The target was RcdA, the regulator of CtrA degradation from Pseudomonadota, or possibly a single domain of it. Its binding site was a largely helical surface bordered by a loop, and the starting design was a 65-residue helical minibinder.

Target sequence: MSNHQFPFTVKLVESLYVEAMVLADEARSYFELTPEDQGLTRHDDIRIDMSCESLRVTTRLMHSIAWLLNQKAYFAGELSLHQLHSRSRSLGKCTSSDPFVVARLPQEAQRLVQETQHLLDRLVRLEKSLEAERLGFVEETALRPAVLQMQARLASELA

Starting binder sequence: MSLAEELGLTEDEAFKLGMEITGGSENAEENIKAAYKKEKKSGILTKLFEQFAKALAKYVKLKKQ

Target Leu55, Thr58, Thr59, Leu61, Met62 and Ile65 formed the mostly nonpolar centre of the site, flanked by Arg28 and Glu32 and by the segment from Arg87 to Thr95. All structures and binding outcomes were computed predictions, and none was measured. Each mutant was made from, and compared with, the best design so far, called the baseline. Mutated residues always belonged to the binder.

## Mutant 1

Asn31 to Gln, Ile44 to Lys and Leu48 to Ile were combined. Asn31 had hydrogen-bonded to target Asn70, Ser88 and Ser90, while Ile44 and Leu48 both touched target Ala24. Predicted binding was essentially unchanged, and the starting design remained the baseline. Gln31 bonded only to target Ser90, Lys44 lay against target Met21, and Ile48 still met target Leu61 and Met62, which perhaps sufficed.

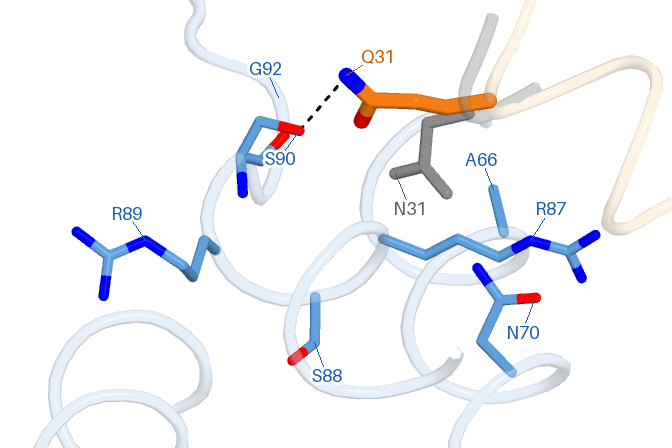
Asn31 to Gln, with the old side chain gray, the new one orange, and target residues including Asn70, Ser88 and Ser90 blue. Only one of the repeated predictions is pictured each time, with dashes for its possible hydrogen bonds; the text counts only contacts that most of the models share.

## Mutant 2

The mutations were Thr22 to Met, Leu45 to Phe and Phe49 to Leu. Thr22 had nestled among target Leu55, Arg56 and Thr59, Leu45 had touched target Ile65, Ala66 and Leu69, and Phe49 had grazed target Met62. Computed binding fell sharply, and the mutant was discarded. No reliable pose emerged, possibly because larger side chains did not fit at 22 or 45.

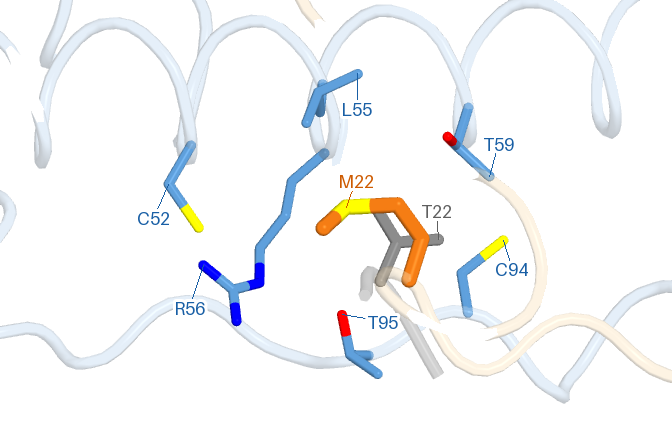
Thr22 to Met, beside target Leu55, Arg56, Thr59 and Thr95.

## Mutant 3

Ile21 to Gly, Ala34 to Gly and Ile44 to Val shortened residues lying near target Leu55, Arg89 and Ile65, respectively. The set was predicted to destabilize the complex greatly and was dropped. The binder could not be placed confidently. Glycine may have loosened its second and third helices while also removing nonpolar surface.

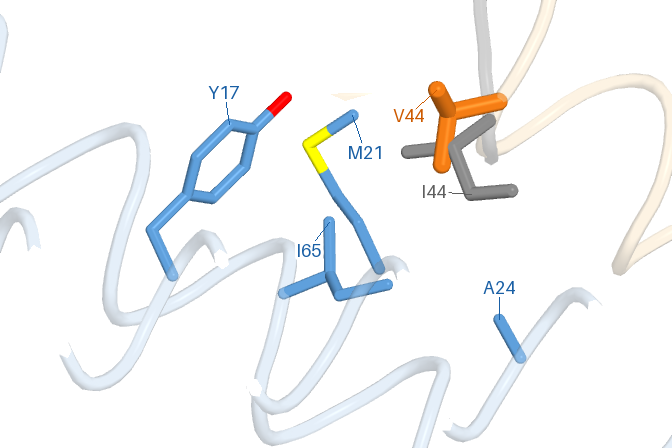
Ile44 to Val, with target Tyr17, Met21, Ala24 and Ile65.

## Mutant 4

Gly18 to Glu accompanied Thr22 to Leu in the second helix. Gly18 had just reached target Leu55, against which Thr22 rested. Predicted binding was much reduced, so the baseline stood. The bound arrangement was uncertain, but added bulk on consecutive turns plausibly kept this helix from the target.

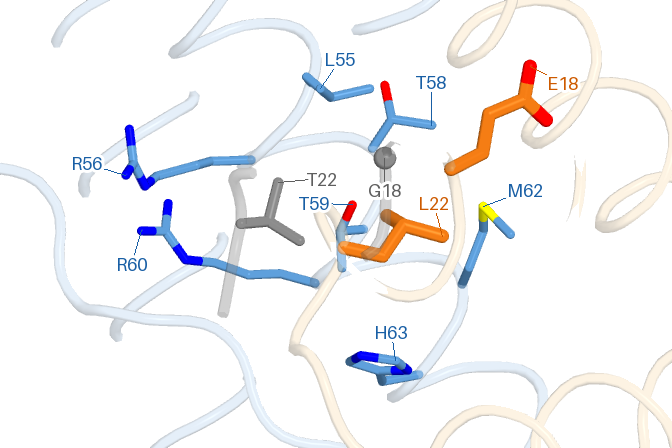
Thr22 to Leu and Gly18 to Glu, overlaid on the baseline pose near target Leu55, Arg56 and Thr59.

## Mutant 5

This mutant carried Asn27 to Ser, Glu39 to Tyr and Lys58 to Ile. Asn27 had hydrogen-bonded to target Ser90 and Lys58 to the target Phe31 backbone, while Glu39 brushed target Leu69. Computed binding held about level, and nothing was retained. Both residues' hydrogen bonds disappeared, perhaps offset by Tyr39, which touched target Leu69 and bonded to target Asn70.

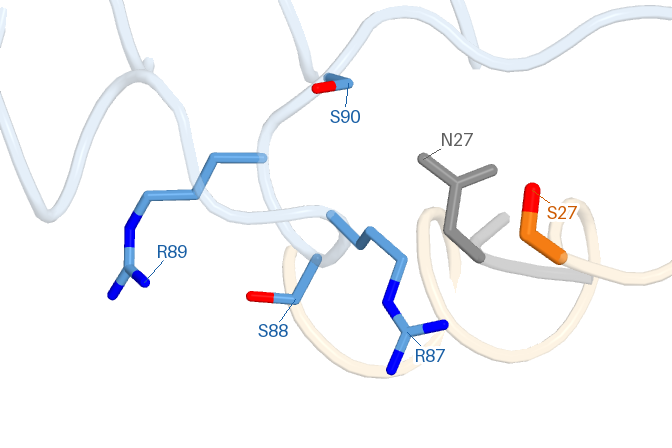
Asn27 to Ser, beside target Arg87 through Ser90.

## Mutant 6

Thr22 to Ala, Phe52 to Trp and Ala57 to Val came together. Thr22 had touched target Leu55, Arg56 and Thr59, and Phe52, in the fourth helix, had covered target Leu55, Thr58 and Met62. Ala57 had no consistent contact. The mutations were predicted to stabilize the complex and entered the baseline.

Ala22 kept the same nonpolar packing, and the adjacent binder backbone gained hydrogen bonds to target Arg56 and Thr95, suggesting that a smaller residue allowed a closer approach. Trp52 preserved the aromatic contacts and hydrogen-bonded to target Thr59, which a phenyl ring cannot do. The individual contributions were not separated.

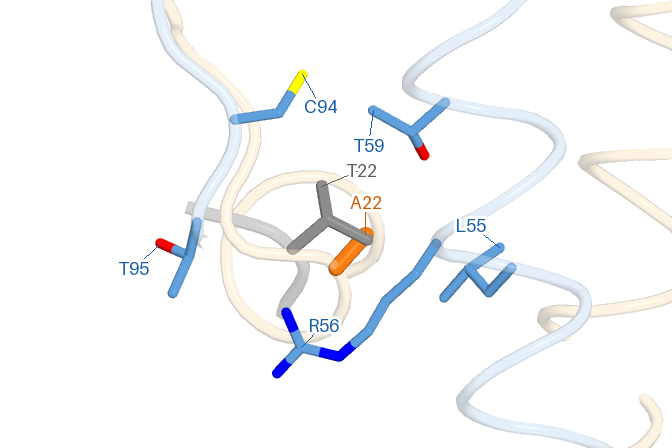
Thr22 to Ala, with target Leu55, Arg56, Thr59 and Thr95.

## Mutant 7

Gly23 to Leu was paired with Leu48 to Ile. The loop residue Gly23 had bonded through its backbone to target Thr95, and Leu48 had touched target Ala24, Leu61 and Met62. Computed binding went down steeply, and neither was kept. Leu23 reached target Thr59, His63 and Cys94, nearby binder Ser25 lost its backbone hydrogen bonds, and Ile48 traded target Leu61 for Thr58. A distorted loop or poorer central packing could have been responsible.

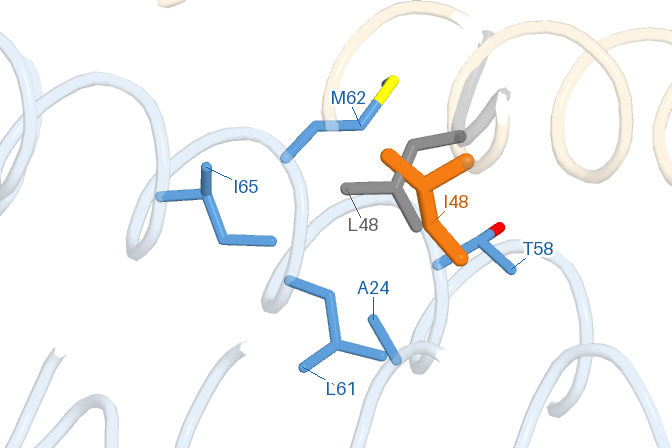
Leu48 to Ile, among target Ala24, Thr58, Leu61 and Met62.

## Mutant 8

Ala22 to His and Ala28 to Tyr replaced methyl groups that had faced target Leu55, Arg56 and Thr59, and target His63, respectively. A large reduction in binding was predicted, leaving the baseline in place. His22 bonded to target Thr59 and Tyr28 touched target Met62 and His63, but binder Met19 and Ile21 lost contacts. The rings probably displaced the second helix.

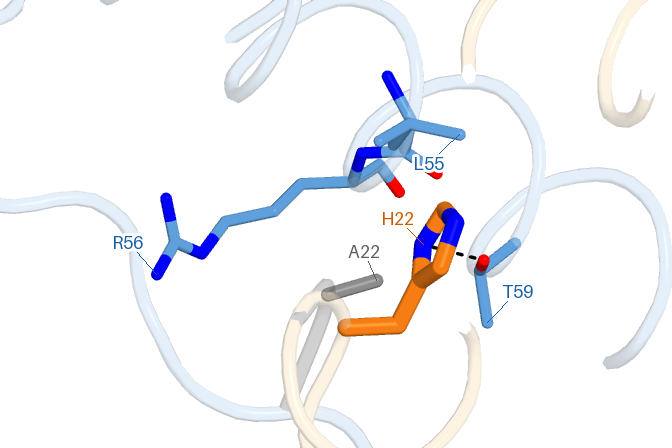
Ala22 to His, facing target Leu55, Arg56 and Thr59.

## Mutant 9

Ala34 to Met, Phe49 to Asp and Lys54 to Ser were introduced. Ala34 and Phe49 had only skimmed target Arg87 and Met62, whereas Lys54 formed a salt bridge with target Glu32. Predicted binding scarcely moved, and the set was not adopted. Met34 reached target Asn70, Leu79 and Arg89, possibly compensating for the lost salt bridge, while Asp49 stayed marginal.

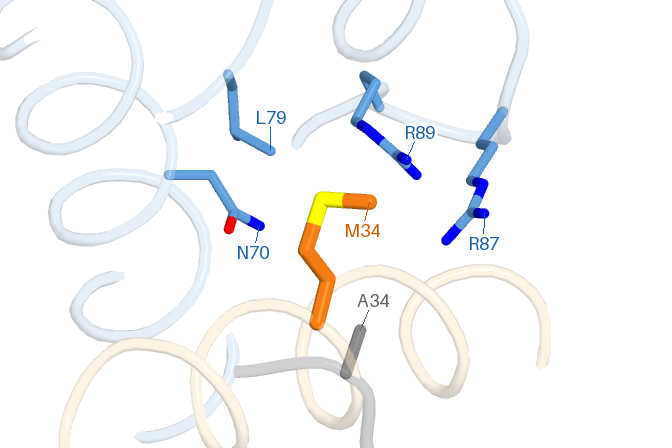
Ala34 to Met, near target Asn70, Leu79, Arg87 and Arg89.

## Mutant 10

Gln51 to Ser and Ala55 to Gln lay one turn apart in the fourth helix. Gln51 had touched target Arg28 and hydrogen-bonded to target Thr58, and Ala55 had rested on target Ser54 and Leu55. Computed binding went up substantially, making this the baseline.

Binder Ser51 made little contact, while Gln55 hydrogen-bonded to target Ser54 and the target Phe31 backbone. Farther away, binder Asn27 and Asn31 gained bonds to target Ser90 and His63. Reduced crowding at 51, the new polar contacts, or both may have seated the binder better.

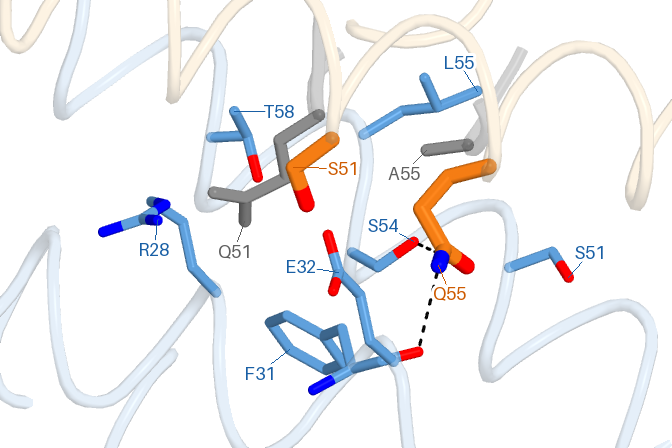
Ala55 to Gln and Gln51 to Ser, with target Arg28, Phe31, Ser54 and Thr58.

## Mutant 11

Asn27 to Glu, Ile44 to Glu and Lys58 to Arg were tested jointly. Asn27 had bonded to the target Ser90 backbone, Ile44 had touched target Met21, Ala24 and Ile65, and Lys58 had grazed target Phe31. Predicted binding was reduced, and the mutant was set aside. Glu44 paired with target Arg28 and Arg58 bonded to the target backbone, but this apparently did not repay the lost nonpolar packing and the broken salt bridge between binder Glu30 and target Arg89.

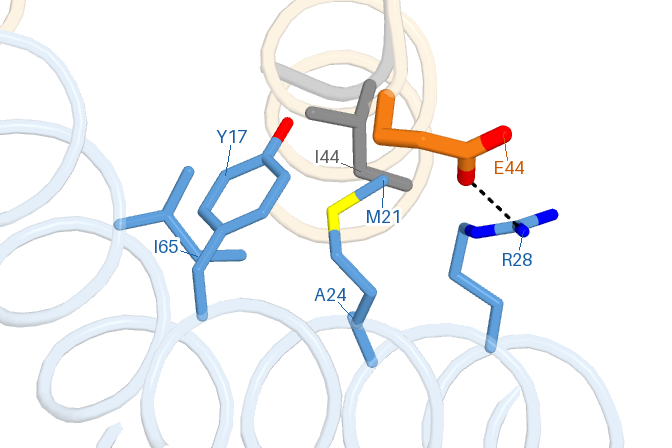
Ile44 to Glu, near target Met21, Ala24, Arg28 and Ile65.

## Mutant 12

Ala22 to Tyr was combined with Lys47 to Tyr. Ala22 had sat against target Leu55, Arg56 and Thr59, and Lys47 against target Arg28. The pair was predicted to destabilize the complex severely and was rejected. No dependable pose was found, although the result fitted a size limit at 22.

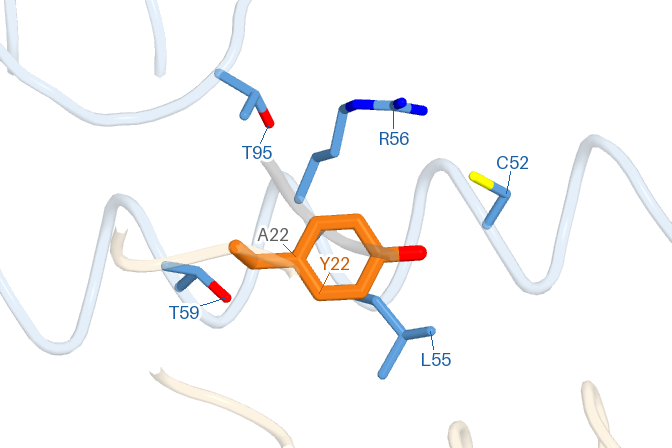
Ala22 to Tyr, beside target Leu55, Arg56 and Thr59.

## Mutant 13

Asn27 to Asp and Gln55 to Ala altered residues that had hydrogen-bonded to target Ser90, and to target Phe31 and Ser54, respectively. Computed binding went down, and the baseline was kept. Those bonds vanished, and although Asp27 paired with target Arg87, binder Glu30 lost its bridge to target Arg89. An aspartate side chain cannot donate a hydrogen bond as asparagine does, which may have unsettled the loop contacts.

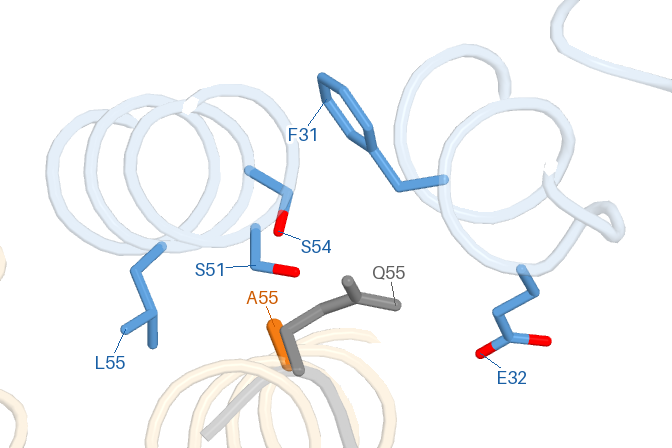
Gln55 to Ala, with target Phe31, Ser54 and Leu55.

## Mutant 14

Trp52 to Phe and Gln55 to Ala restored two starting residues. Trp52 had bonded to target Thr59, and Gln55 to target Phe31 and Ser54. Predicted binding was about the same, and the baseline did not change. The hydrogen bonds were gone, but Phe52 still covered target Leu55, Thr58 and Met62. These bonds thus seemed dispensable, suggesting that binder Ala22 and Ser51 mattered in the earlier gains.

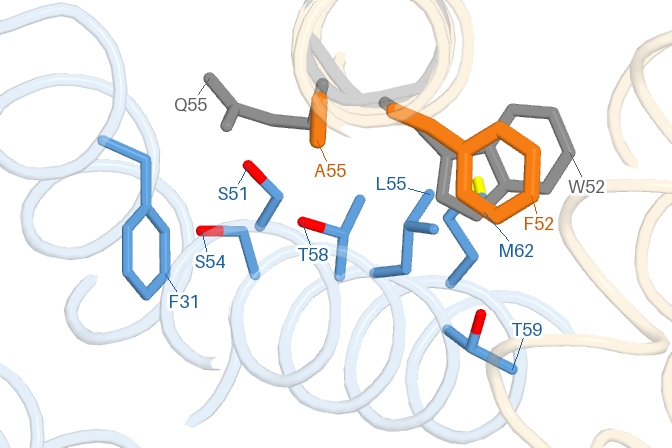
Trp52 to Phe and Gln55 to Ala, along target Ser54, Leu55, Thr59 and Met62.

## Mutant 15

The mutations were Ile44 to Glu, Gln55 to Ala and Lys58 to Glu. Ile44 had occupied the patch at target Met21, Ala24 and Ile65, Gln55 had bonded to target Phe31 and Ser54, and Lys58 had brushed target Phe31. Predicted binding dropped markedly, and none was carried forward. The glutamates formed salt bridges with target Arg28 and Arg47, yet packing at 44 shrank and binder Asn27 left the target loop. Ion pairs again seemed a poor exchange for nonpolar contact.

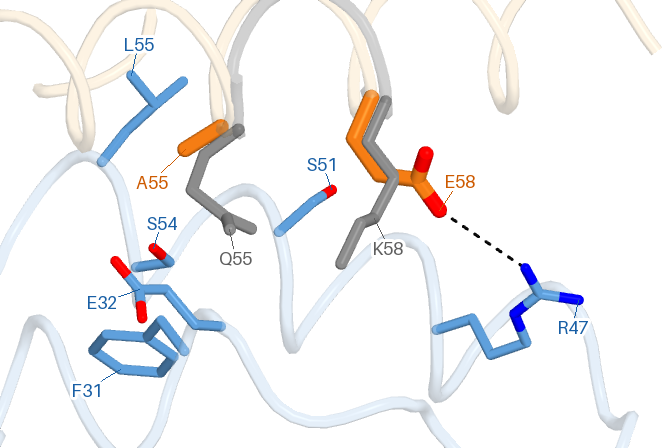
Gln55 to Ala and Lys58 to Glu, near target Phe31, Arg47 and Ser54.

## Mutant 16

Asn27 to Glu, Asn31 to Trp and Leu56 to Asn were made together. Asn27 had bonded to target Ser90 and Asn31 to target His63 and Arg89, while Leu56 touched target Leu55. Strong destabilization was predicted, and the baseline stood. Glu27 paired with target Lys93, and Trp31 moved onto target Ala66, Trp67 and Arg87. Likely costs were the dismantled polar network and an amide, Asn56, against nonpolar target Leu55.

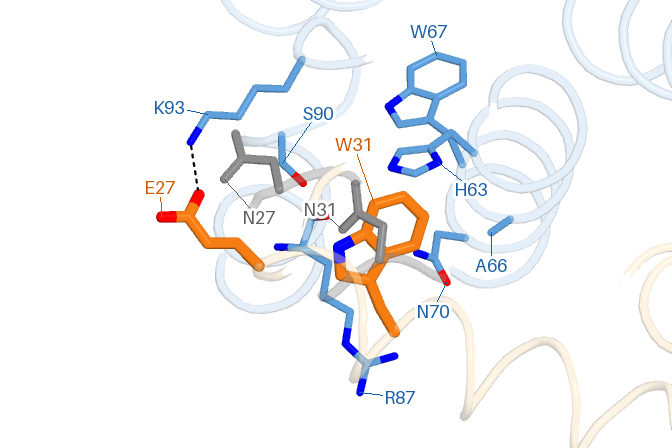
Asn31 to Trp and Asn27 to Glu, with target His63, Trp67, Arg87 and Lys93.

## Mutant 17

Asn27 to Phe and Gln55 to Phe replaced amides that had bonded to the target backbone at Ser90 and Phe31. Computed binding declined, and both were dropped. Phe27 touched target Arg87 and Gly92, and Phe55 spread over target Phe31, Glu32, Ser54, Leu55 and Thr58. The added packing apparently failed to offset lost polar contacts, including those of binder Asn31.

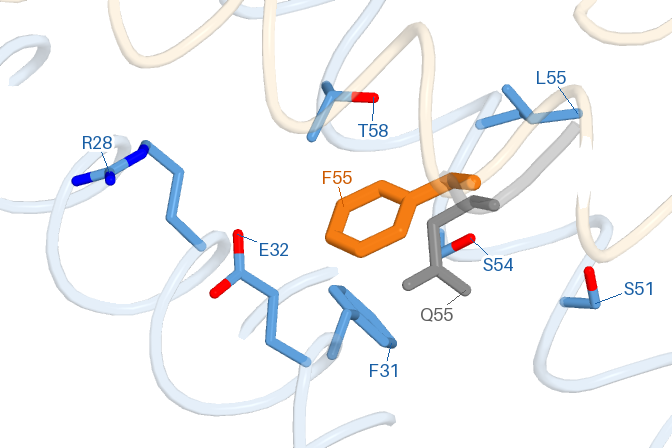
Gln55 to Phe, among target Phe31, Glu32, Ser54 and Leu55.

## Mutant 18

Leu48 to Ile was paired with Trp52 to Phe. Leu48 had touched target Ala24, Arg28, Thr58, Leu61 and Met62, sharing Thr58 and Met62 with Trp52. Predicted binding was greatly reduced, and the pair was discarded. Ile48 lost target Arg28 and Met62, and Phe52 lacked the bond to target Thr59. Because mutant 14 tolerated Phe52, the β-branched isoleucine was the likelier cause, though mutant 1 suggested that its cost depended on context.

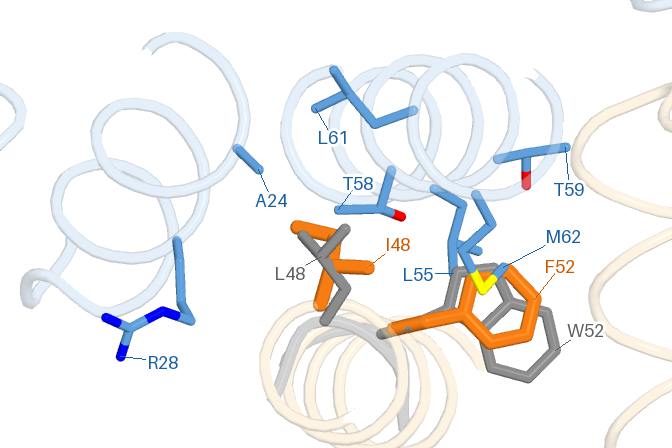
Leu48 to Ile and Trp52 to Phe, with target Arg28, Thr58, Leu61 and Met62.

## Mutant 19

Asn27 to Glu, Ile44 to Leu and Leu45 to Asp were combined. Asn27 had contacted target Arg89 and Ser90, while Ile44 and Leu45 together covered target Met21, Ala24, Met62 and Ile65. Computed binding fell far below the baseline, which was retained. Glu27 paired with target Arg87, but Leu44 made no lasting contact and Asp45 merely grazed target Met21. The cost of burying a carboxylate probably lifted this end of the helix away.

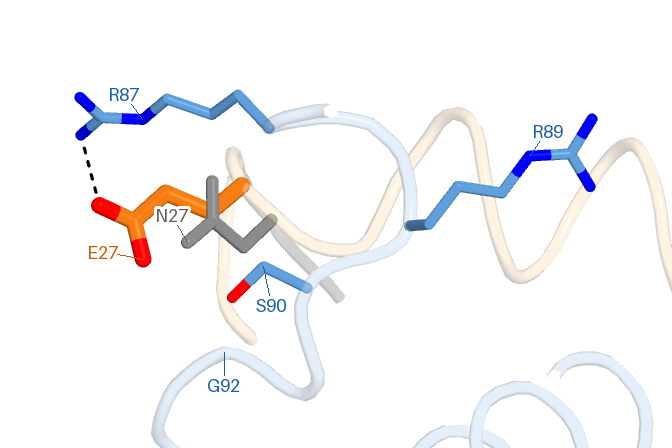
Asn27 to Glu, beside target Arg87, Arg89 and Ser90.

## Final design and target preferences

Mutant 10 was the best design overall, with predicted binding much improved over the start. It carried Thr22 to Ala, Gln51 to Ser, Phe52 to Trp, Ala55 to Gln and Ala57 to Val.

Final binder sequence: MSLAEELGLTEDEAFKLGMEIAGGSENAEENIKAAYKKEKKSGILTKLFESWAKQLVKYVKLKKQ

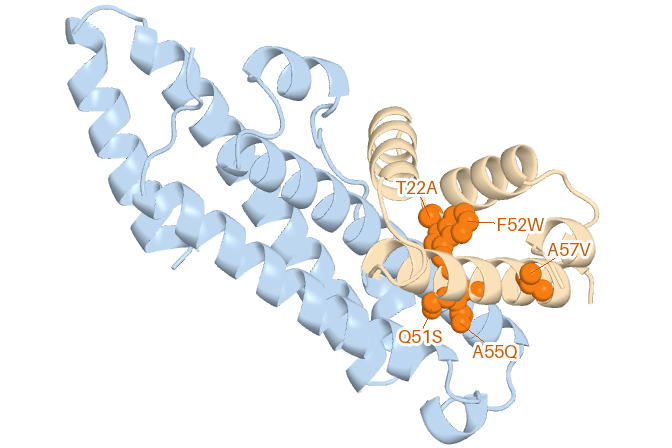
The whole final complex, with the target pale blue, the binder pale orange, and side chains differing from the start as orange spheres.

The predictions favored a nonpolar face on the binder's fourth helix, with Ile44, Leu45, Leu48 and an aromatic residue at 52 covering target Ala24, Leu55, Thr58, Leu61, Met62 and Ile65. Binder Leu56, Tyr59 and Leu62 extended this face toward target Ile48, although the last two were never varied. Small residues were favored at 22, against target Leu55, Arg56 and Thr59, and probably at 51. Neutral amides at 27 and 31 suited the target loop and target His63, while Trp52 and Gln55 could jointly revert with little predicted cost.

The predictions disfavored bulky residues at binder position 22 most consistently. Mutants with acids at 44 or 45, acids or an aromatic ring at 27, or leucine in place of Gly23 also had lower computed binding, and isoleucine at 48 was risky. These preferences were inferred from combined mutations. Overall, the predictions favored preserving the close nonpolar fit and the loop hydrogen bonds over trading them for new salt bridges at the rim.